# Reshaping a minibinder against a MIP18 family-like protein

The surface our binder covers is a patch of helices and flanking loops, where hydrophobic side chains lie beside exposed backbone and polar groups. It belongs to a MIP18 family-like domain-containing protein from Heterotrichida. Every structure and outcome we will see is a computed prediction, untested by experiment.

Here is the target: MEAGSHKVECQTVKDRLLDAIGCIRDPERPSTLEELGVISEDSVTVTKTNKGYNVLVLWEPTAPHCSFANNIGLSMIYKIKEELSDLNLKVDIILKPGSHITKDEIDKQVNDKERVAAAFENPLVIEMIKEVTDTLSQH

And here is the 84-residue starting binder: SSAAERADRRLRRKIMRLLNIMFEAYDQLAARGGHSEDMRRQMAELLREMRSIRGALESNSGDAEDLRHRVLEASDRLLRLILQ

Structure prediction before any mutation:
Amino acid sequence: MEAGSHKVECQTVKDRLLDAIGCIRDPERPSTLEELGVISEDSVTVTKTNKGYNVLVLWEPTAPHCSFANNIGLSMIYKIKEELSDLNLKVDIILKPGSHITKDEIDKQVNDKERVAAAFENPLVIEMIKEVTDTLSQH
Amino acid sequence: SSAAERADRRLRRKIMRLLNIMFEAYDQLAARGGHSEDMRRQMAELLREMRSIRGALESNSGDAEDLRHRVLEASDRLLRLILQ
């Protein structure tokens, strides 16, 4: 694979990521993460590795005291797992510096791969995430 | 208006649905054991809030949008505890 081929390949993965997570609805607003600017083209970085891709999602909530940042972070992870399961991805979901008052705690919990994977085995956790983003979101 | 009243009832039903899921998840967390003193305190505070929201819904009291915000915040707190 030539370097130019990797760039097109990574852009394709990035486009799929943005489609998966950009359409998540904000729990408090009648809008998607992409419509609110929580997620944009610049939020997602994809780099090719020997076995797959490294993905960084650098995001910003609508307010620095957002009480729903864990829900949003976990929803993004769930959507990526659901829609991009055909790819070998190493995903990190990181809040932009200065964008949230408890950034370090949120980043630690959301990126704890073993604990998140264990939590997602519980259908009640999945139901909670879906109810927050699909049912209790506006409209 | 009649449309506003119907929307209010629908929102309250959605809040109750999420709350019921949260009570089941809370019970599983509580049964897991190994909770620190701080974690037990946070769990007790969360349970009080969940019961308060349920009480408001059962008595058809409180502002539905306020209850929506409270249950959303409580769900995030529960997820944080589950991930610990």

The binder's first helix lies along target residues Leu124 to Leu136, while its third crosses target Ser67 to Asn71 and reaches Arg115. We compare each variant with the parent sequence, meaning the best design so far.

## Lys14Met, Leu18Gln, Val71Ile and Asp76Glu

According to the structural model, these substitutions greatly decrease binding, and no reliable pose emerges. In the parent, Leu18 rests against target Met128 and Leu136, and Asp76 hydrogen-bonds to the backbone of target Asn70 and Asn71. Making the former polar and lengthening the latter could each be costly, so we keep the parent.

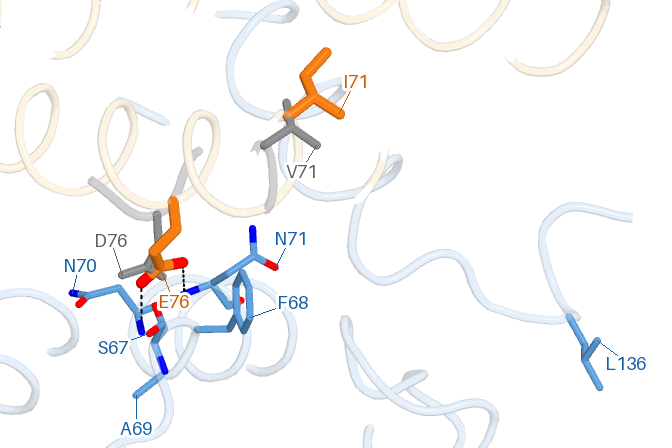
Asp76Glu and Val71Ile beside target Ser67 to Asn71 and Leu136, with old side chains gray, new ones orange and target residues blue. Each close-up shows one of several predicted models, with close polar atoms joined by dashes; the text counts only contacts that most of the models share.

## Gln28Met, Leu72Arg, Asp76Gln and Leu83Lys

Predicted affinity after these substitutions stands below the parent's, and the binder lands in a different pose. Leu72 leaves target Pro27, Phe68, Val132 and Leu136, and the new arginine pairs with target Asp19. Positions 76 and 83 lose steady contact. Charging two hydrophobic anchors plausibly makes the original site less attractive.

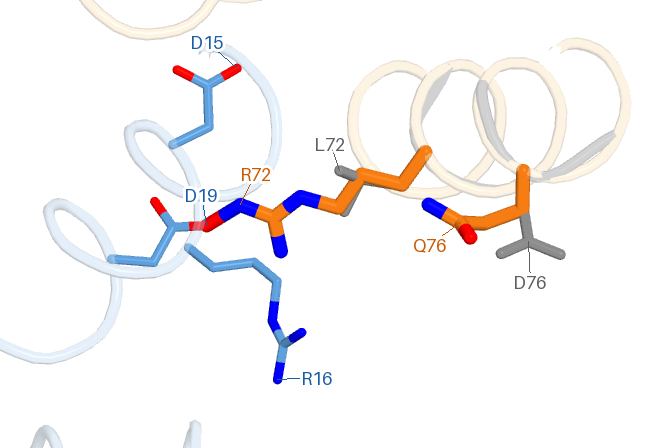
Leu72Arg and Asp76Gln with target Asp15, Arg16 and Asp19, the old binder laid onto the new pose.

## Glu73Val and Asp76Asn

This change seems to help predicted binding. Glu73 touched target Ser67, whereas valine meets target Phe68, a natural partner for a hydrophobic side chain. Asn76 keeps aspartate's length and hydrogen-bonds to the backbone of target Ser67 and Asn71. We cannot divide the credit, and both substitutions enter the parent sequence.

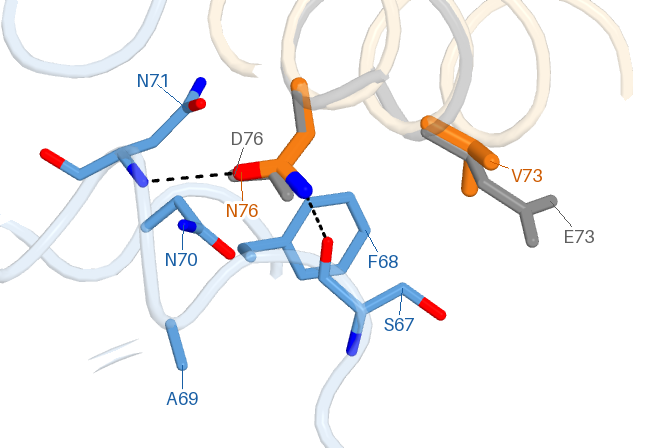
Asp76Asn and Glu73Val beside target Ser67 to Asn71.

## Ile15Leu and Arg17Lys

The computed binding outcome here is a wash. Lysine preserves the salt bridge that Arg17 makes with target Glu131, suggesting that either positive side chain will serve. Leu15 sits more fully against target Leu136 than isoleucine does, without evident benefit. The parent stays.

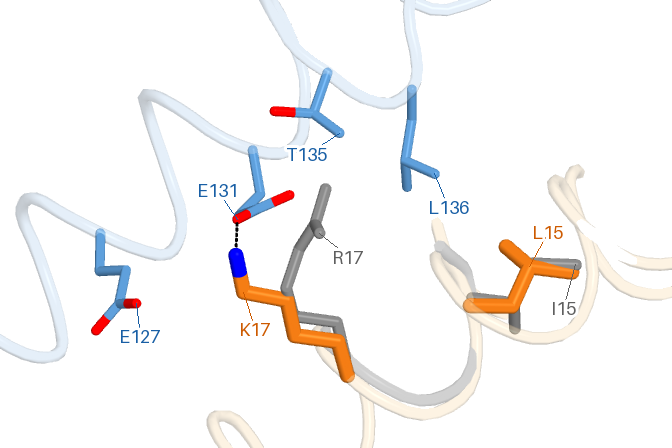
Arg17Lys and Ile15Leu near target Glu127, Glu131, Thr135 and Leu136.

## Glu24Trp and Leu83Lys

With the parent as our baseline, this pair sharply lowers predicted affinity and leaves no trustworthy pose. Glu24 lay against target Leu124, where tryptophan may be too bulky. Leu83 nestled among target Leu74, Arg115 and Val116, where lysine would bring a charge to hydrophobic surface beside another positive charge.

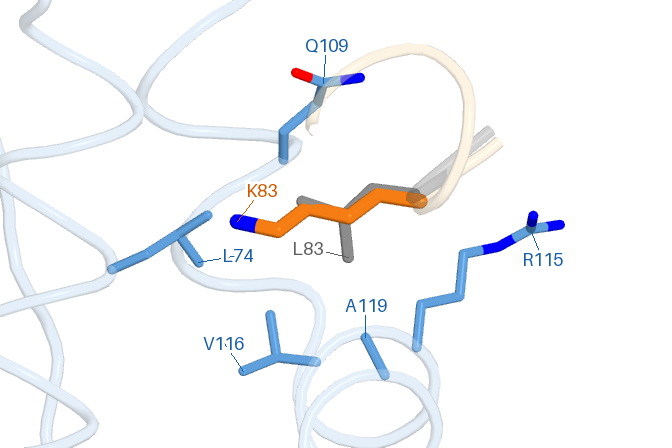
Leu83Lys near target Leu74, Gln109, Arg115, Val116 and Ala119, the variant laid onto the earlier design's pose.

## Ile15Ser and Asn76Asp

With these two substitutions, predicted affinity is about maintained. Serine gives up a marginal contact with target Leu136, and the restored aspartate bonds to the backbone of target Asn70 and Asn71. Either short polar residue appears acceptable at 76, hinting that Val73 mattered more to the earlier gain. We retain the parent.

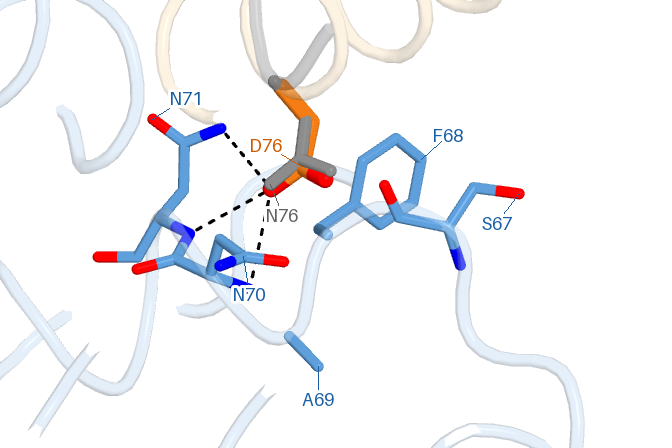
Asn76Asp beside target Ser67 to Asn71.

## Ile15Met, Ile21Gly, Asn76Gln and Ile82Glu

The model says these substitutions greatly decrease binding, and it cannot place the binder with confidence. Glycine removes the side chain that met target Glu127 and Glu131 and may loosen the helix. Glutamate puts charge where Ile82 touched target Val125, and glutamine may overshoot Asn76's backbone partners.

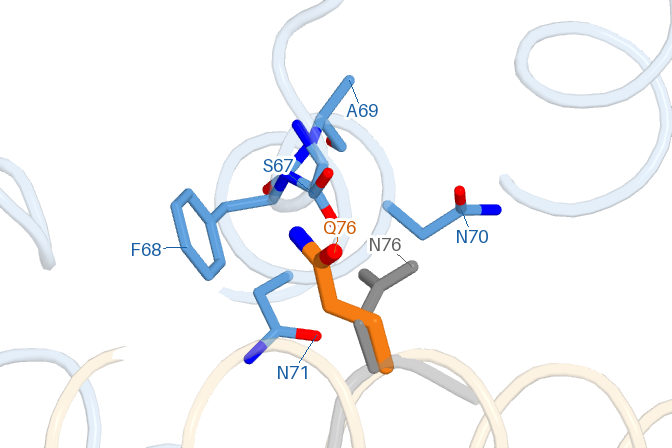
Asn76Gln beside target Ser67 to Asn71, the variant laid onto the earlier design's pose.

## Glu65Met, Ser75Lys, Leu78Pro and Leu83Met

Expected affinity now stands far below the parent's, with no dependable pose. Proline is a natural suspect, since it replaces a leucine touching target Met128 and interrupts the third helix's backbone hydrogen bonds. However, Lys75 may also crowd a spot where serine just grazed the target, and Met83 alters an anchor.

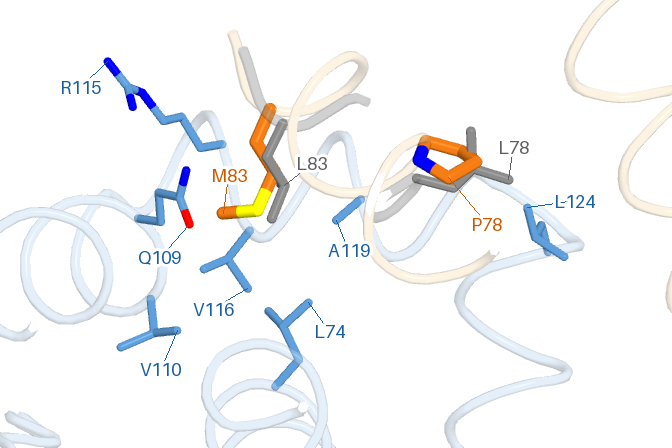
Leu83Met and Leu78Pro near target Leu74, Gln109, Arg115, Val116 and Leu124.

## Arg68Glu and Arg80Tyr

This change seems to hurt predicted binding. Arg68 donated hydrogen bonds to the backbone of target Pro27 and Leu136, which glutamate cannot do, and that contact disappears. Tyr80 gains a hydrogen bond to target Glu105 and stays against target Gln109, apparently without making up the difference.

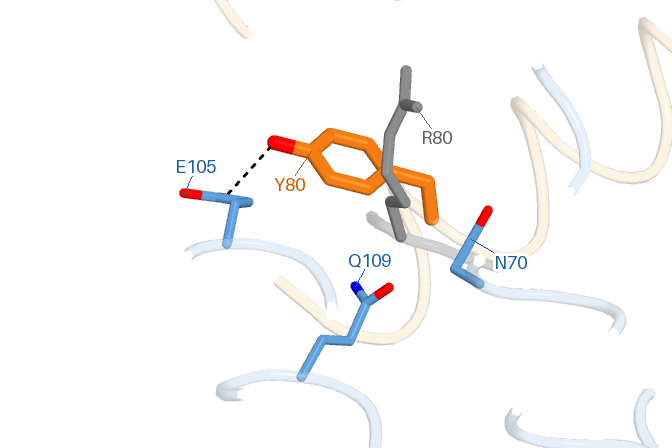
Arg80Tyr with target Asn70, Glu105 and Gln109.

## Ile15Tyr, Arg68Gln, Asn76Met and Ile82Tyr

Against the parent, the modelled outcome is a large loss. Gln68 bonds to the backbone of target Thr135 instead of arginine's partners. Met76 touches target Pro27 and Phe68, but its side chain cannot replace asparagine's hydrogen bonding. Although Tyr82 gains a bond to target Asn122, binder Leu18 loses target Met128 and Leu136, suggesting a poorer overall fit.

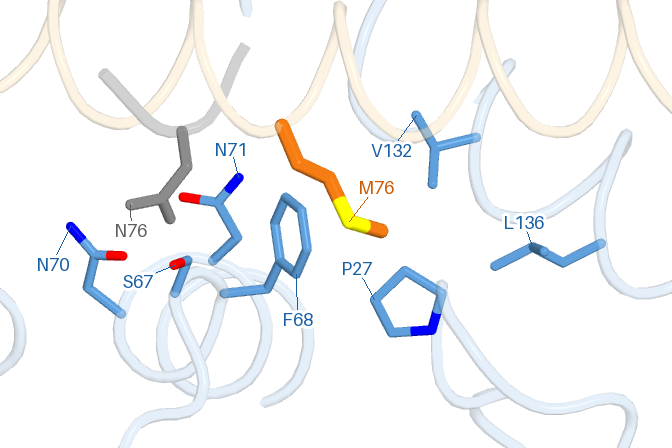
Asn76Met among target Pro27, Ser67, Phe68, Asn70, Asn71, Val132 and Leu136.

## Tyr26Ile, Arg32Glu, Ser61Thr and His69Tyr

Relative to the parent, these substitutions raise predicted affinity. Only position 69 steadily touches the target: tyrosine gives up histidine's hydrogen bond to target Glu28 but stays against target Phe68. Binder Asn76 and Leu79 gain packing nearby. The larger ring may seat this helix better, though the other substitutions could act indirectly. All four are carried forward.

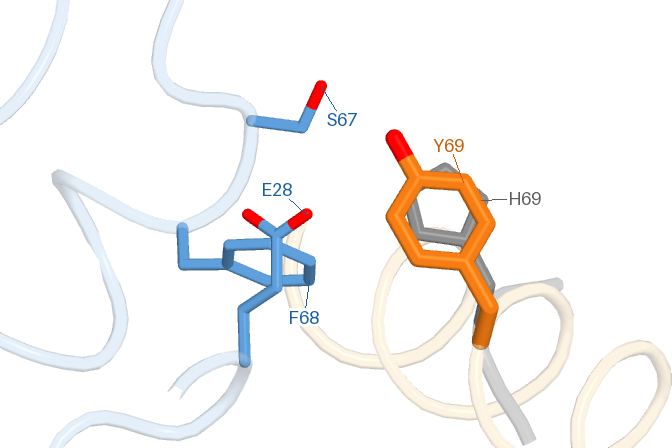
His69Tyr with target Glu28, Ser67 and Phe68.

## Ile15Phe and Glu65Asp

For this pair, predicted affinity worsens. In the current parent, Glu65 hydrogen-bonds to target His139, and the shorter aspartate loses that bond, perhaps for lack of reach. Phe15 finds no steady partner, and binder Leu11 and Lys14 lose contact with target His139 and Leu136, respectively.

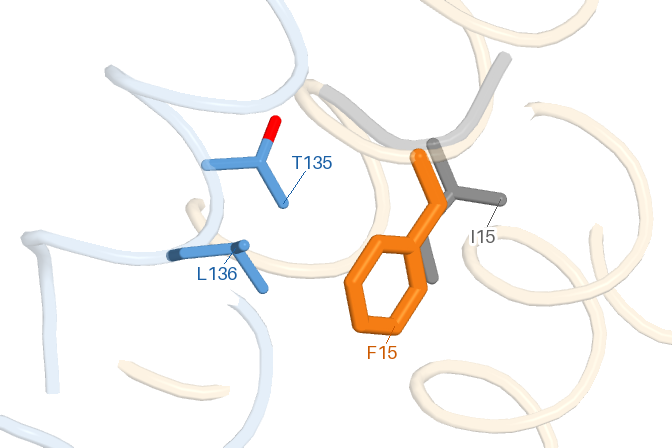
Ile15Phe near target Thr135 and Leu136.

## Glu37Pro and Asp66Glu

According to the model, these substitutions leave binding essentially unaffected. Neither position steadily contacts the target, before or after. Position 37 lies near the start of the second helix, where proline is often tolerated. The parent is unchanged.

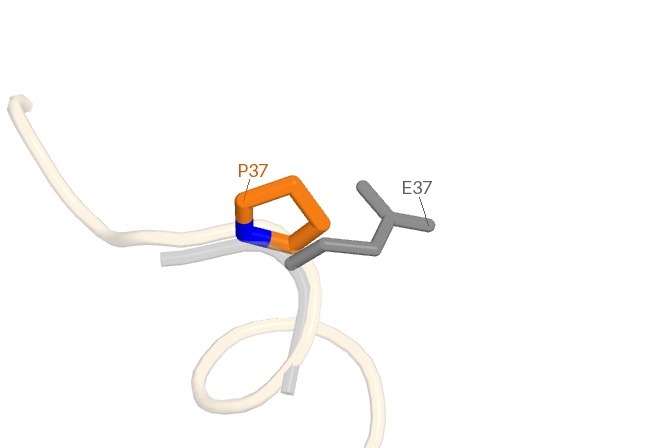
Glu37Pro, with no target residue close enough to be drawn.

## Ile15Val and Asn76Val

Computed affinity for this variant stands below the parent's. Position 15 only brushes target Leu136 either way. Asn76, however, bonded to the backbone of target Ser67, Asn70 and Asn71, while valine merely touches target Phe68. Losing that polar network is the likelier cause.

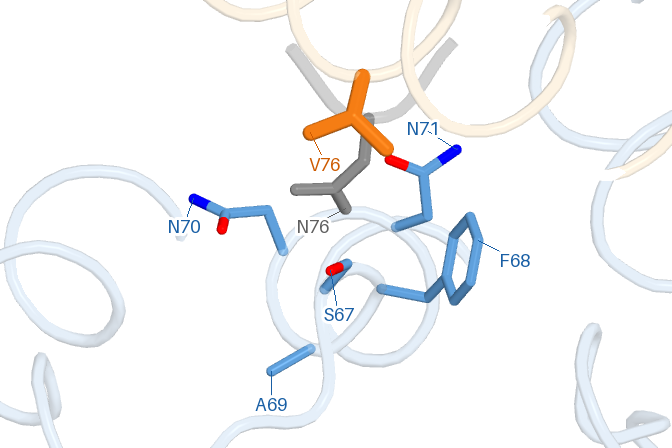
Asn76Val beside target Ser67 to Asn71.

## Ala25Lys, Gln28Ala, Leu72Tyr and Leu83Met

This change seems to hurt predicted binding badly, and no convincing pose remains. Tyrosine may overfill Leu72's place between target Phe68, Val132 and Leu136. Lysine adds bulk where Ala25 met target Leu124, and Ala28 cannot make glutamine's hydrogen bond to target Asn122. Any of these, or Met83, could contribute.

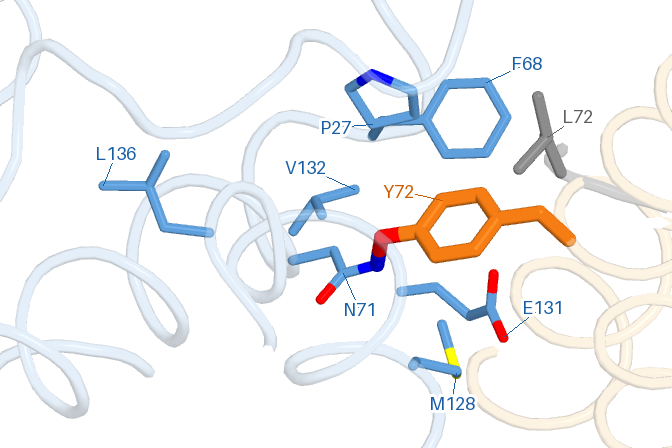
Leu72Tyr among target Pro27, Phe68, Asn71, Met128, Glu131, Val132 and Leu136.

## Leu11Gly, Lys14Asn, Leu78Ile and Leu79Arg

The predicted outcome is a heavy loss, with the binder's placement uncertain. Leu79 lay against target Asn71, Leu74 and Met128, a largely hydrophobic spot that probably suits arginine poorly. Glycine and asparagine also shorten side chains that reached target His139, Thr135 and Leu136.

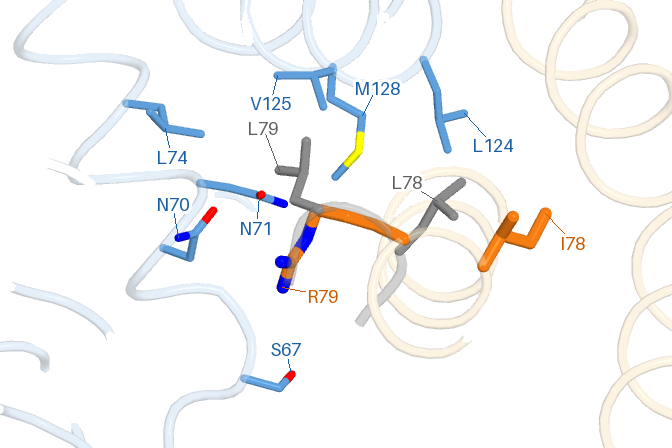
Leu79Arg and Leu78Ile near target Asn71, Leu74, Leu124, Val125 and Met128.

## Glu24Arg and Asn76His

Taking the parent as baseline, this pair greatly lowers modelled affinity. Arg24 still touches target Leu124, as glutamate did. His76 keeps the backbone bond to target Ser67 but loses those to target Asn70 and Asn71. Its ring may fit poorly, though we cannot rule out the charge reversal at 24.

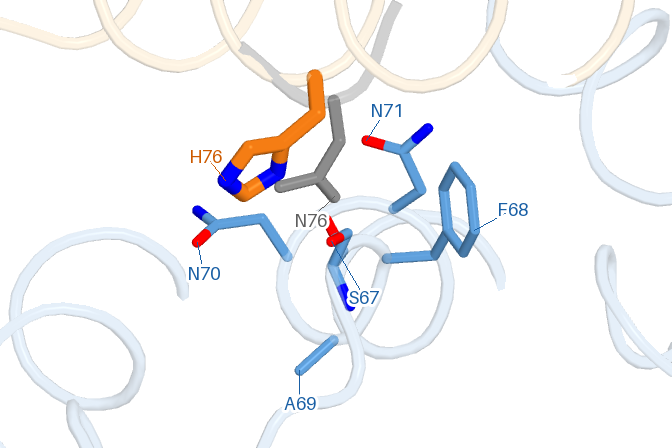
Asn76His beside target Ser67 to Asn71.

## What this target wants from a binder

Our best design adds Tyr26Ile, Arg32Glu, Ser61Thr, His69Tyr, Glu73Val and Asp76Asn to the start, and it is predicted to bind better, with a confidently modelled interface.

Its sequence is: SSAAERADRRLRRKIMRLLNIMFEAIDQLAAEGGHSEDMRRQMAELLREMRSIRGALESNTGDAEDLRYRVLVASNRLLRLILQ

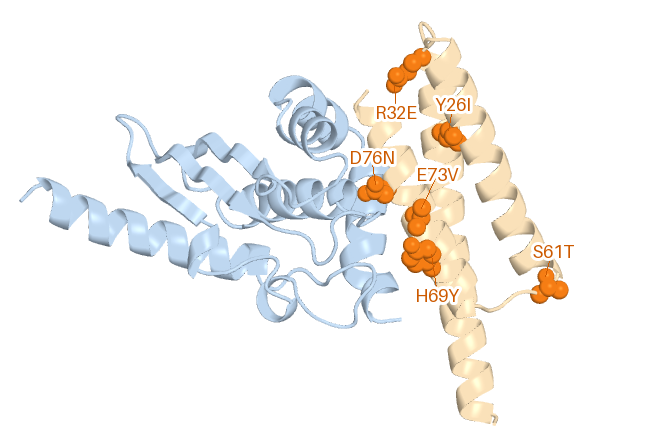
The final complex, with the target pale blue, the binder pale orange and side chains that differ from the start as orange spheres.

Because substitutions came in groups, our lessons are inferences. The predictions favor a hydrophobic core of binder leucines at 18, 72, 78, 79 and 83, supported by isoleucines at 21 and 82, covering target Phe68, Leu74, Val116 and the helix bearing Met128. They also favor the designs with Val73 and Tyr69 against target Phe68.

At binder position 76, they favor a short polar side chain, asparagine or aspartate, that can bond to the backbone around target Asn70 and Asn71. Every variant with something longer, bulkier or nonpolar there fares worse. Around the rim, they favor keeping Arg68 for the target's backbone, Glu65 for target His139, Gln28 for target Asn122, and arginine or lysine at 17 for target Glu131.

What the predictions argue against is charge or extra bulk at the leucine anchors, large replacements at binder positions 24 and 25 beside target Leu124, and glycine or proline within the contacting helices.